The starting design was a nanobody modelled against a Nif11 domain-containing protein from an unclassified Nostoc. Its three binding loops, the CDRs, sat against the target's helices, while the target's C-terminal tail lay along CDR3 and the framework.

Target sequence: MLSSFFTLAEEREKIFRNELIQYGVSSKKAVIAAKIIASGQSDELLSQEEIRIVKDARQKWSVRNKRYKP

Starting nanobody: QLQLQESGPGLVKPSETLSLTCTVSGGSISHLRYYWSWIRQPPGKGLEWIGHIFPEWRTNYNPSLKNRVTISVDTSKNQFSLKLSSVTAADTAVYYCARQDFATGKTTSRGQGTLVTVSS

In silico complex, binder last:
């Protein structure tokens, strides 16, 4: 059960990373952004470069996601 | 312990601008994991998405409303706001603010809602 849970989290991270790449985020930055978001790490622990990478990913994602999803 | 609270006038005259503010407590509006939405539910109808904002300021609006909608954020007050111009009776609804998860697009928290009535 625990290993199944970790596998599910890894799959969600990969799906999200691939979505970011599809929206125009570079492969390297998409890996970084997806790991940061999936980890739930406090924003205060991120470097300025990591913050820029996530914000760029959010911008590109937002262009393609114009819906309310309950 | 995250809470979202809508505030603003409950009665707005036709042709005027509906203005609401969502105050976020127990969490930061700037948190990179989340983006922030306005939704409404007219009496007897389903939920209608108005729009959303990322704190670095990118907005997306429902195309049926986009000419009349402005969503903004004030990070220093941990608030985001809705302005809907040129209102008519069709804009009478319960208005909700919501937090959505960036990775999934799902709603993680929603305010209790505030009724705004457009009436003479």
């Amino acid at each position: 059960m625990l290993s199944s849970f970790f596998t599910l989290a890894e799959e969600r991270e990969k799906i999200f990373r691939n979505e970011l790449i599809q929206y125009g985020v570079s492969s390297k930055k998409a890996v970084i952004a997806a790991k940061i978001i999936a980890s739930g790490q406090s924003d205060e622990l991120l470097s300025q470069e990591e913050i820029r990478i996530v914000k760029d990913a959010r911008q590109k994602w937002s262009v393609r996601n114009k819906r309310y999803k309950p | 312990q995250l809470q979202l609270q809508e505030s603003g006038p409950g009665l707005v005259k036709p042709s005027e601008t509906l203005s609401l503010t969502c105050t976020v407590s127990g969490g930061s509006i700037s948190h990179l994991r989340y983006y922030w939405s306005w939704i409404r539910q007219p009496p007897g109808k389903g939920l209608e998405w108005i729009g959303h904002i990322f704190p670095e300021w990118r907005t997306n609006y429902n195309p049926s409303l986009k000419n009349r909608v402005t969503i903004s954020v004030d990070t220093s007050k941990n608030q985001f706001s809705l302005k809907l111009s040129s209102v008519t009776a069709a804009d009478t609804a319960v208005y909700y603010c919501a937090r959505q998860d960036f990775a999934t697009g799902k709603t993680t928290s929603r305010g209790q809602g505030t009724l705004v009535t457009v009436s003479s």

The structures and binding effects here may be plausible, but all were computed, not measured. Residues are numbered sequentially along each chain, not by an antibody scheme.

In CDR1, the binder's Leu32 rested on the target's Asp43, Val54 and Lys55, and its Tyr35 on the target's Trp61. Glu56 in CDR2 formed a salt bridge with the target's Arg58. In CDR3, Phe102 lay against the target's Phe16, Ile37, Arg58 and Trp61, and the binder's Thr107 hydrogen-bonded to the tail.

The first round tried R58G, and predicted binding deteriorated relative to the start. The binder's own Arg58, in CDR2, had only brushed the target's Gln59, Ser62 and Val63, yet with glycine there was no reliable bound pose. Such light contacts explain little, though glycine may have loosened the loop.

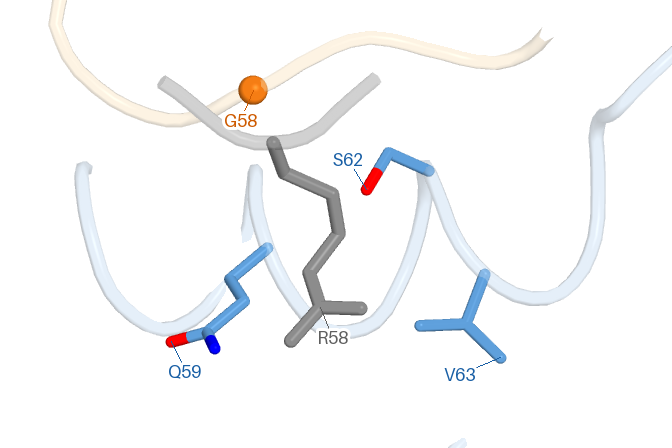
R58G beside the target's Gln59, Ser62 and Val63, with the old side chain in gray, the new residue in orange and target residues in blue. Throughout, dashed lines are the polar contacts of just the one model drawn; the discussion ignores those that don't recur across predictions.

The outcome of R33L/E56Y/A103D was a large predicted loss of binding, with no convincing placement. In the binder, Arg33 had hydrogen-bonded to the backbone of target Ile37, Glu56 had supplied the salt bridge, and Ala103 had touched target Phe16. Losing polar bonds and putting a charge beside an aromatic ring could both hurt, but their effects cannot be separated.

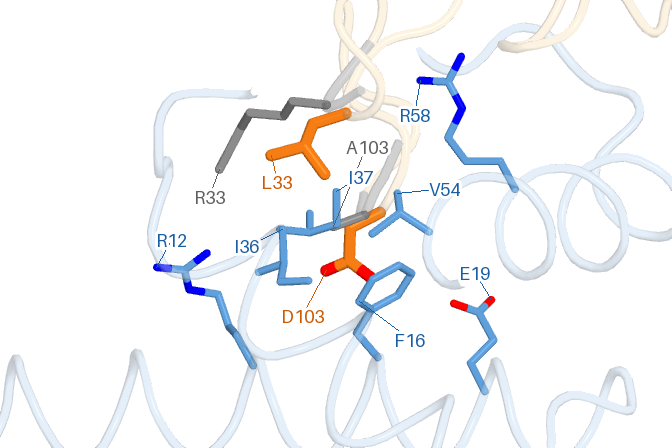
R33L and A103D, laid onto the earlier pose, near the target's Phe16 and Ile37.

With G105L, in CDR3, predicted binding moved downward. The glycine had grazed the target's Trp61 and Lys69, and the leucine variant could not be placed with confidence. There may be little room for a side chain here, or the loop may need glycine's flexibility.

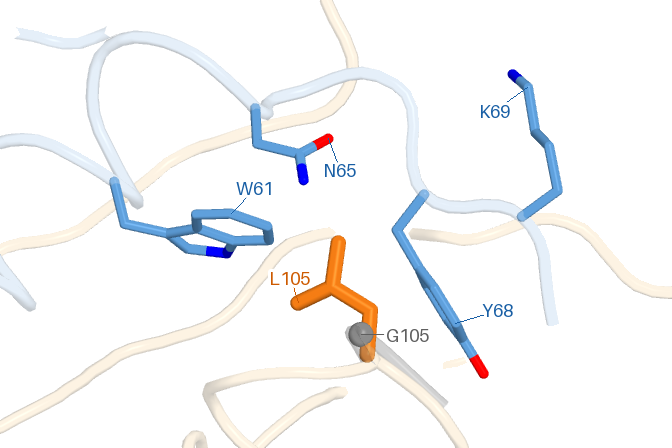
G105L near the target's Trp61, Asn65, Tyr68 and Lys69.

As a result of W57Y/Q100G/K106R, predicted affinity rose, and this variant replaced the start as the current lead. In CDR3, Arg106 hydrogen-bonded to the backbone of target Pro70, which lysine had scarcely reached, while Gly100 gave up glutamine's contacts with target Tyr68 and Lys69. Binder position 57 made no consistent contact before or after. Elsewhere, the binder's Phe102 gained packing on target Leu20, and its Thr107 lost a hydrogen bond to target Tyr68. No single mutation can take the credit.

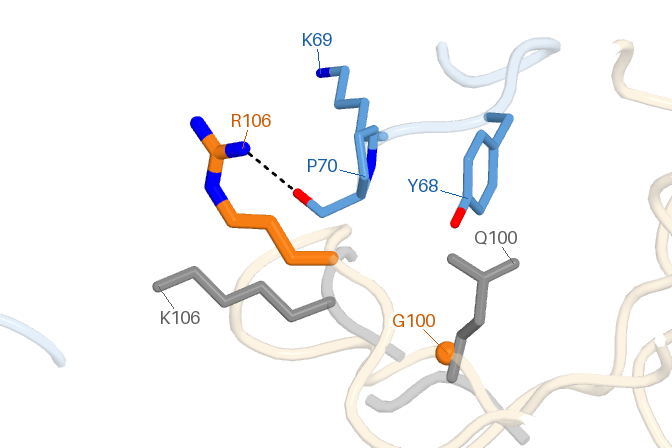
K106R and Q100G beside the target's Tyr68, Lys69 and Pro70.

R58P was predicted to enhance affinity and joined the current lead. Arginine had leaned on the target's Gln59, whereas proline lay against both Gln59 and Ser62. Nearby, binder His52 gained a hydrogen bond to target Ser62, and binder Glu56 switched its salt bridge from target Arg58 to Lys55. The broader packing may have helped CDR2 settle against this helix.

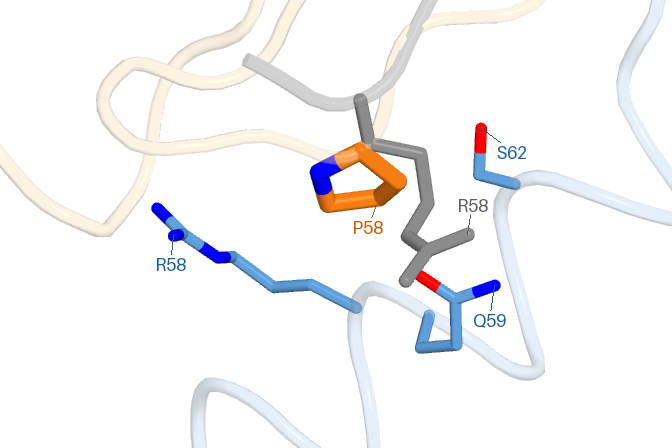
R58P beside the target's Arg58, Gln59 and Ser62.

With L32K, predicted binding deteriorated sharply against the current lead. Leucine had packed against the target's Asp43 and Val54, and lysine yielded no dependable pose. A positive charge near aspartate might look attractive, but leucine's nonpolar packing probably mattered more.

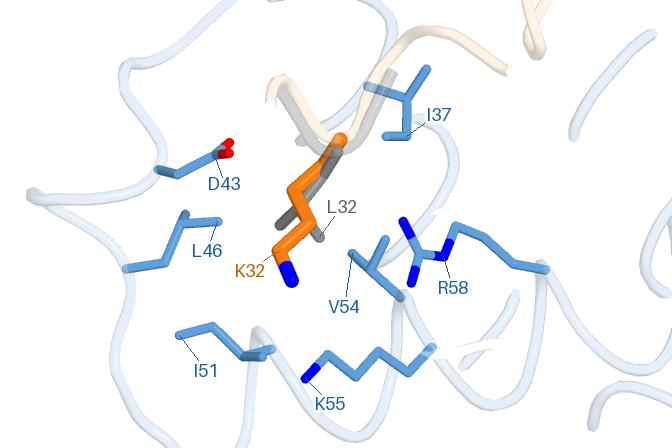
L32K, laid onto the earlier pose, near the target's Asp43, Leu46 and Val54.

The outcome of R33K/Y35R/Y61M was a large loss in computed binding, and the pose became uncertain. The mutations replaced the arginine bonded to target Ile37, the ring resting on target Trp61, and a CDR2 tyrosine that skimmed target Lys66. The CDR1 changes seem the likelier culprits, though this round did not isolate them.

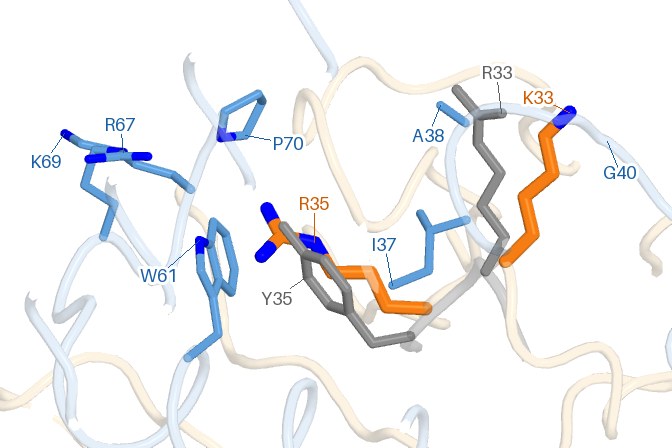
R33K and Y35R with the target's Ile37, Gly40 and Trp61.

F102A sent predicted binding steeply downward. In the current lead, this CDR3 ring nestled among the target's Phe16, Leu20, Ile37, Ala57, Arg58 and Trp61. Alanine's methyl group presumably could not fill that largely hydrophobic pocket, and no credible complex emerged.

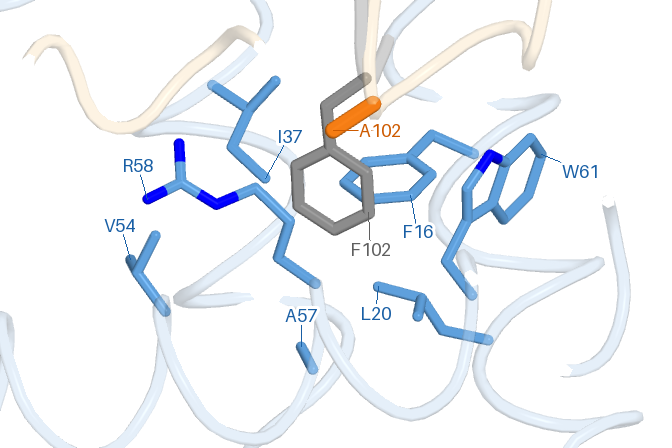
F102A among the target's Phe16, Leu20, Ile37 and Trp61.

As a result of R33S, much of the predicted affinity was lost. Arginine had both packed against the target's Ile37 and bonded to its backbone, while serine only grazed target Ile37 and Gly40. Serine can make hydrogen bonds too, but it was probably too short to make this one.

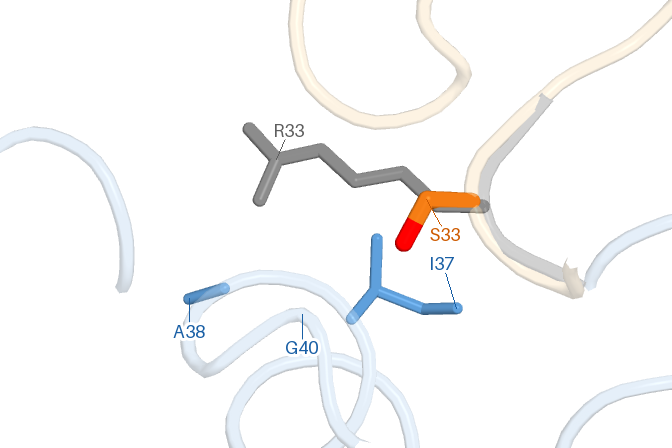
R33S beside the target's Ile37, Ala38 and Gly40.

F102D was predicted to be strongly affinity-reducing and gave no trustworthy pose. Like alanine, aspartate removed the ring from the pocket around the target's Phe16 and Trp61. It also brought a charge that would likely be costly to bury.

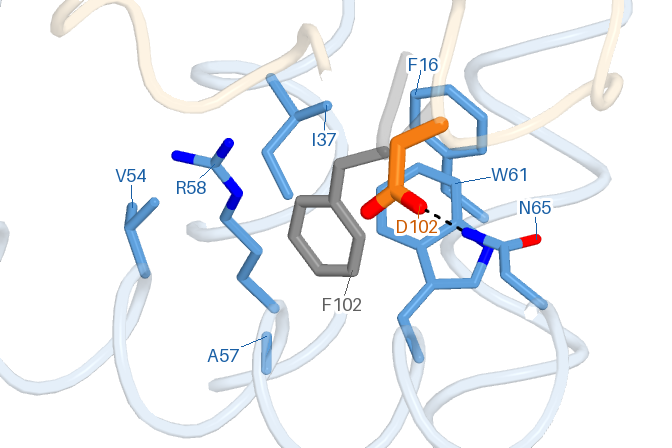
F102D among the target's Phe16, Ile37, Arg58 and Trp61.

For Y35M/P58S/A103R, modelled binding deteriorated greatly, leaving the nanobody without a clear placement. Packing residues changed in all three loops: tyrosine against target Trp61, proline against target Gln59 and Ser62, and alanine against target Phe16. Any of these mutations could have contributed.

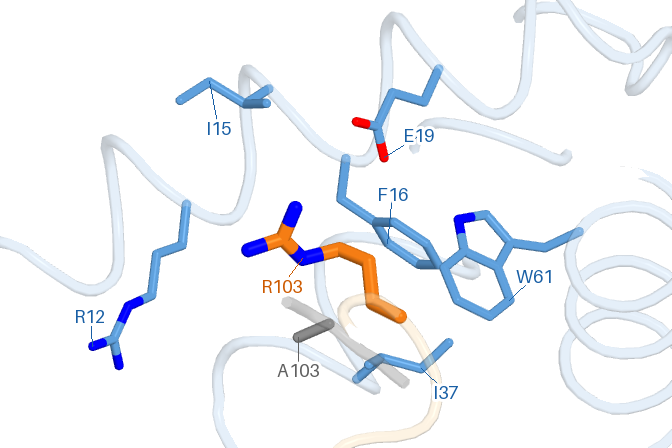
A103R near the target's Arg12, Phe16 and Glu19.

The outcome of H31K, in CDR1, was a predicted gain in binding, and the mutation was carried into the current lead. Histidine and lysine both made only glancing contact with the target's Asp43, and binder Ala103 lost its packing on target Phe16. The contacts do not explain the gain, although longer-range attraction between lysine and aspartate is possible.

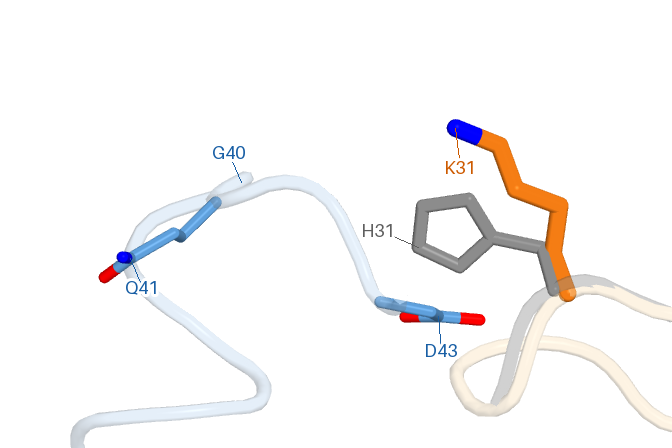
H31K near the target's Gly40, Gln41 and Asp43.

Y35L took predicted binding far downward. Leucine still touched the target's Trp61 and also reached its Tyr68, but the binder's framework residues Ile39 and Leu47 lost their hold on that tyrosine, and binder His52 lost its hydrogen bond to target Ser62. An aromatic ring may suit the target's tryptophan better while keeping the neighbouring contacts in place.

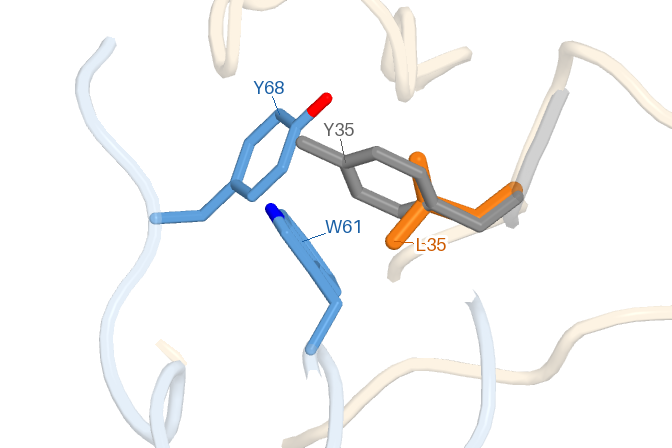
Y35L beside the target's Trp61 and Tyr68.

As a result of L32N, predicted affinity fell heavily, with no well-defined pose. Asparagine is close to leucine in size but polar, which suggests that the spot against the target's Asp43 and Val54 calls for hydrophobic character as well as bulk.

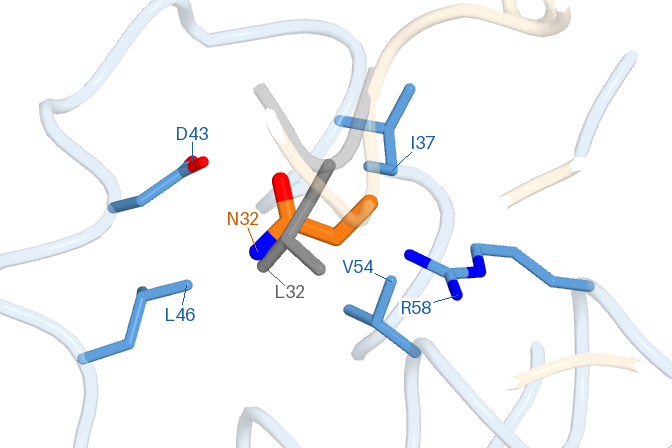
L32N, laid onto the earlier pose, near the target's Asp43, Leu46 and Val54.

T107I, in CDR3, was computed to reduce affinity. Isoleucine kept the packing on target Tyr68 and the backbone-to-backbone hydrogen bond with target Lys69, but lost threonine's other bond to that backbone and its contact with target Pro70. The missing hydroxyl is a likely reason.

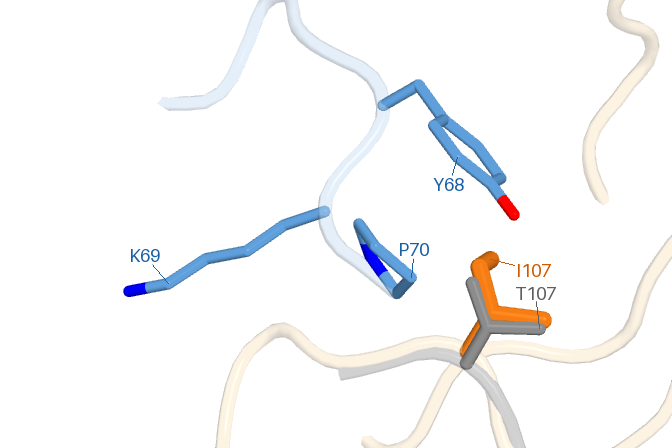
T107I beside the target's Tyr68, Lys69 and Pro70.

With L32P, predicted binding deteriorated severely, and the nanobody found no reliable position. Besides packing on the target's Asp43 and Val54, leucine had made a backbone hydrogen bond to that aspartate. Proline is nonpolar, but its short ring and constrained backbone may have disrupted both kinds of contact.

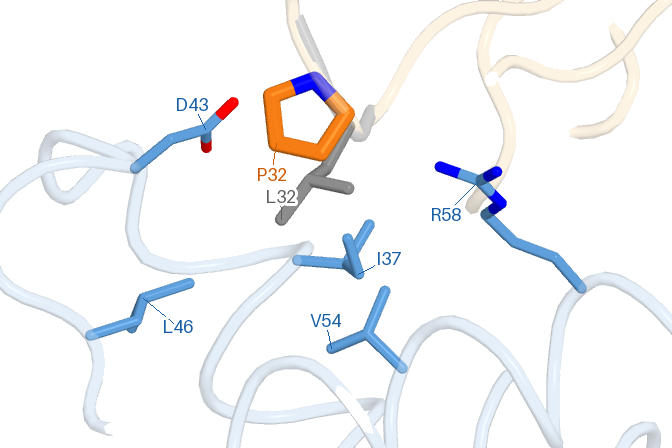
L32P, laid onto the earlier pose, near the target's Ile37, Asp43 and Val54.

The outcome of R33W was a loss of modelled binding. Tryptophan spread across the target's Phe16, Ile36, Ile37 and Val54, but arginine's hydrogen bond disappeared, and binder Phe102 lost contact with target Ile37. The added packing may explain why tryptophan cost less than serine, though it apparently could not make up for those losses.

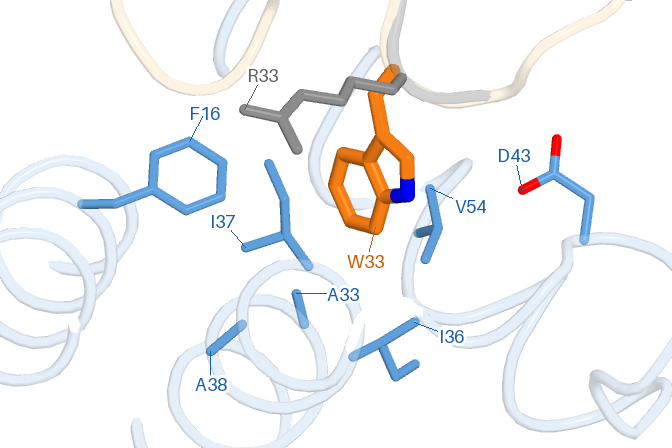
R33W among the target's Phe16, Ile36, Ile37 and Val54.

P58Y left predicted binding about level, and the current lead kept its proline. Proline had rested on the target's Arg58, Gln59 and Ser62, and tyrosine covered its Lys55, Arg58 and Gln59. Binder Glu56 lost its salt bridge, while binder Leu32 gained contacts with target Lys55 and Arg58, so the changes may have roughly cancelled.

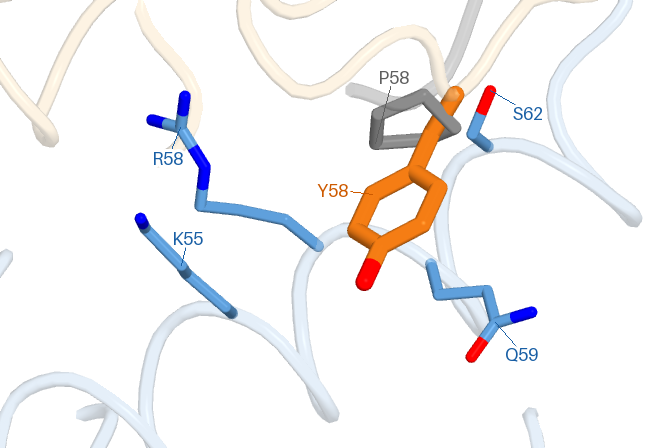
P58Y beside the target's Lys55, Arg58, Gln59 and Ser62.

As a result of T107W, a great deal of predicted affinity was lost. Tryptophan held on only to the target's Pro70, giving up threonine's hydrogen bonds with target Lys69 and its packing on target Tyr68. Binder Ile39 also lost contact with that tyrosine. The large ring probably kept the tail from pairing with the CDR3 backbone, which isoleucine had still allowed.

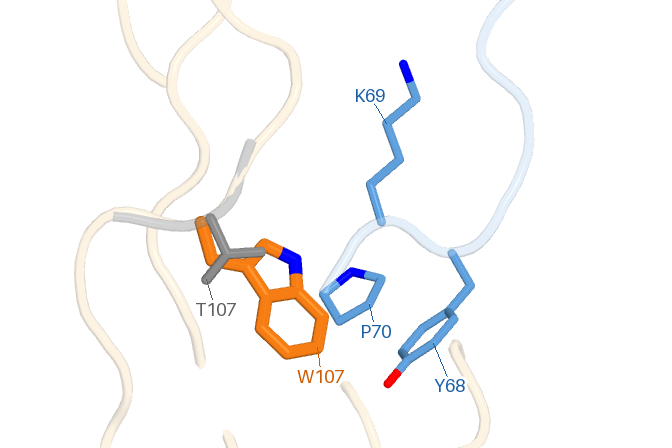
T107W beside the target's Tyr68, Lys69 and Pro70.

The best design overall carried H31K/W57Y/R58P/Q100G/K106R. It was predicted to bind far better than the start, with a confidently modelled interface.

Final nanobody: QLQLQESGPGLVKPSETLSLTCTVSGGSISKLRYYWSWIRQPPGKGLEWIGHIFPEYPTNYNPSLKNRVTISVDTSKNQFSLKLSSVTAADTAVYYCARGDFATGRTTSRGQGTLVTVSS

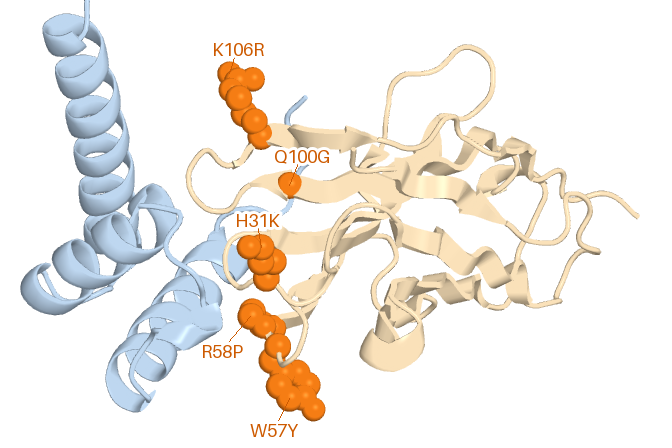
The whole final complex, with the target in pale blue, the binder in pale orange and the side chains that differ from the start as orange spheres.

Against this target, the predictions favor a binder with Phe102 filling the hydrophobic pocket by target Phe16 and Trp61. In CDR1, they favor the nonpolar bulk of Leu32 on target Val54, the long hydrogen-bond donor Arg33 at the backbone of target Ile37, and the aromatic Tyr35 on target Trp61. The target's tail appears best served by the binder's small, hydroxyl-bearing Thr107, with framework Ile39, Leu47 and Trp49 around target Tyr68.

At binder position 58, the models prefer a side chain that packs along the helix, either proline or tyrosine. They also favor the binder's Lys31, for unclear reasons, and its Tyr57, Gly100 and Arg106 as a set. The binder changes they argue against are small or charged residues at 102, polar residues or proline at 32, leucine at 35 or 105, glycine at 58, and any trade of the hydrogen bonds at 33 and 107 for hydrophobic bulk.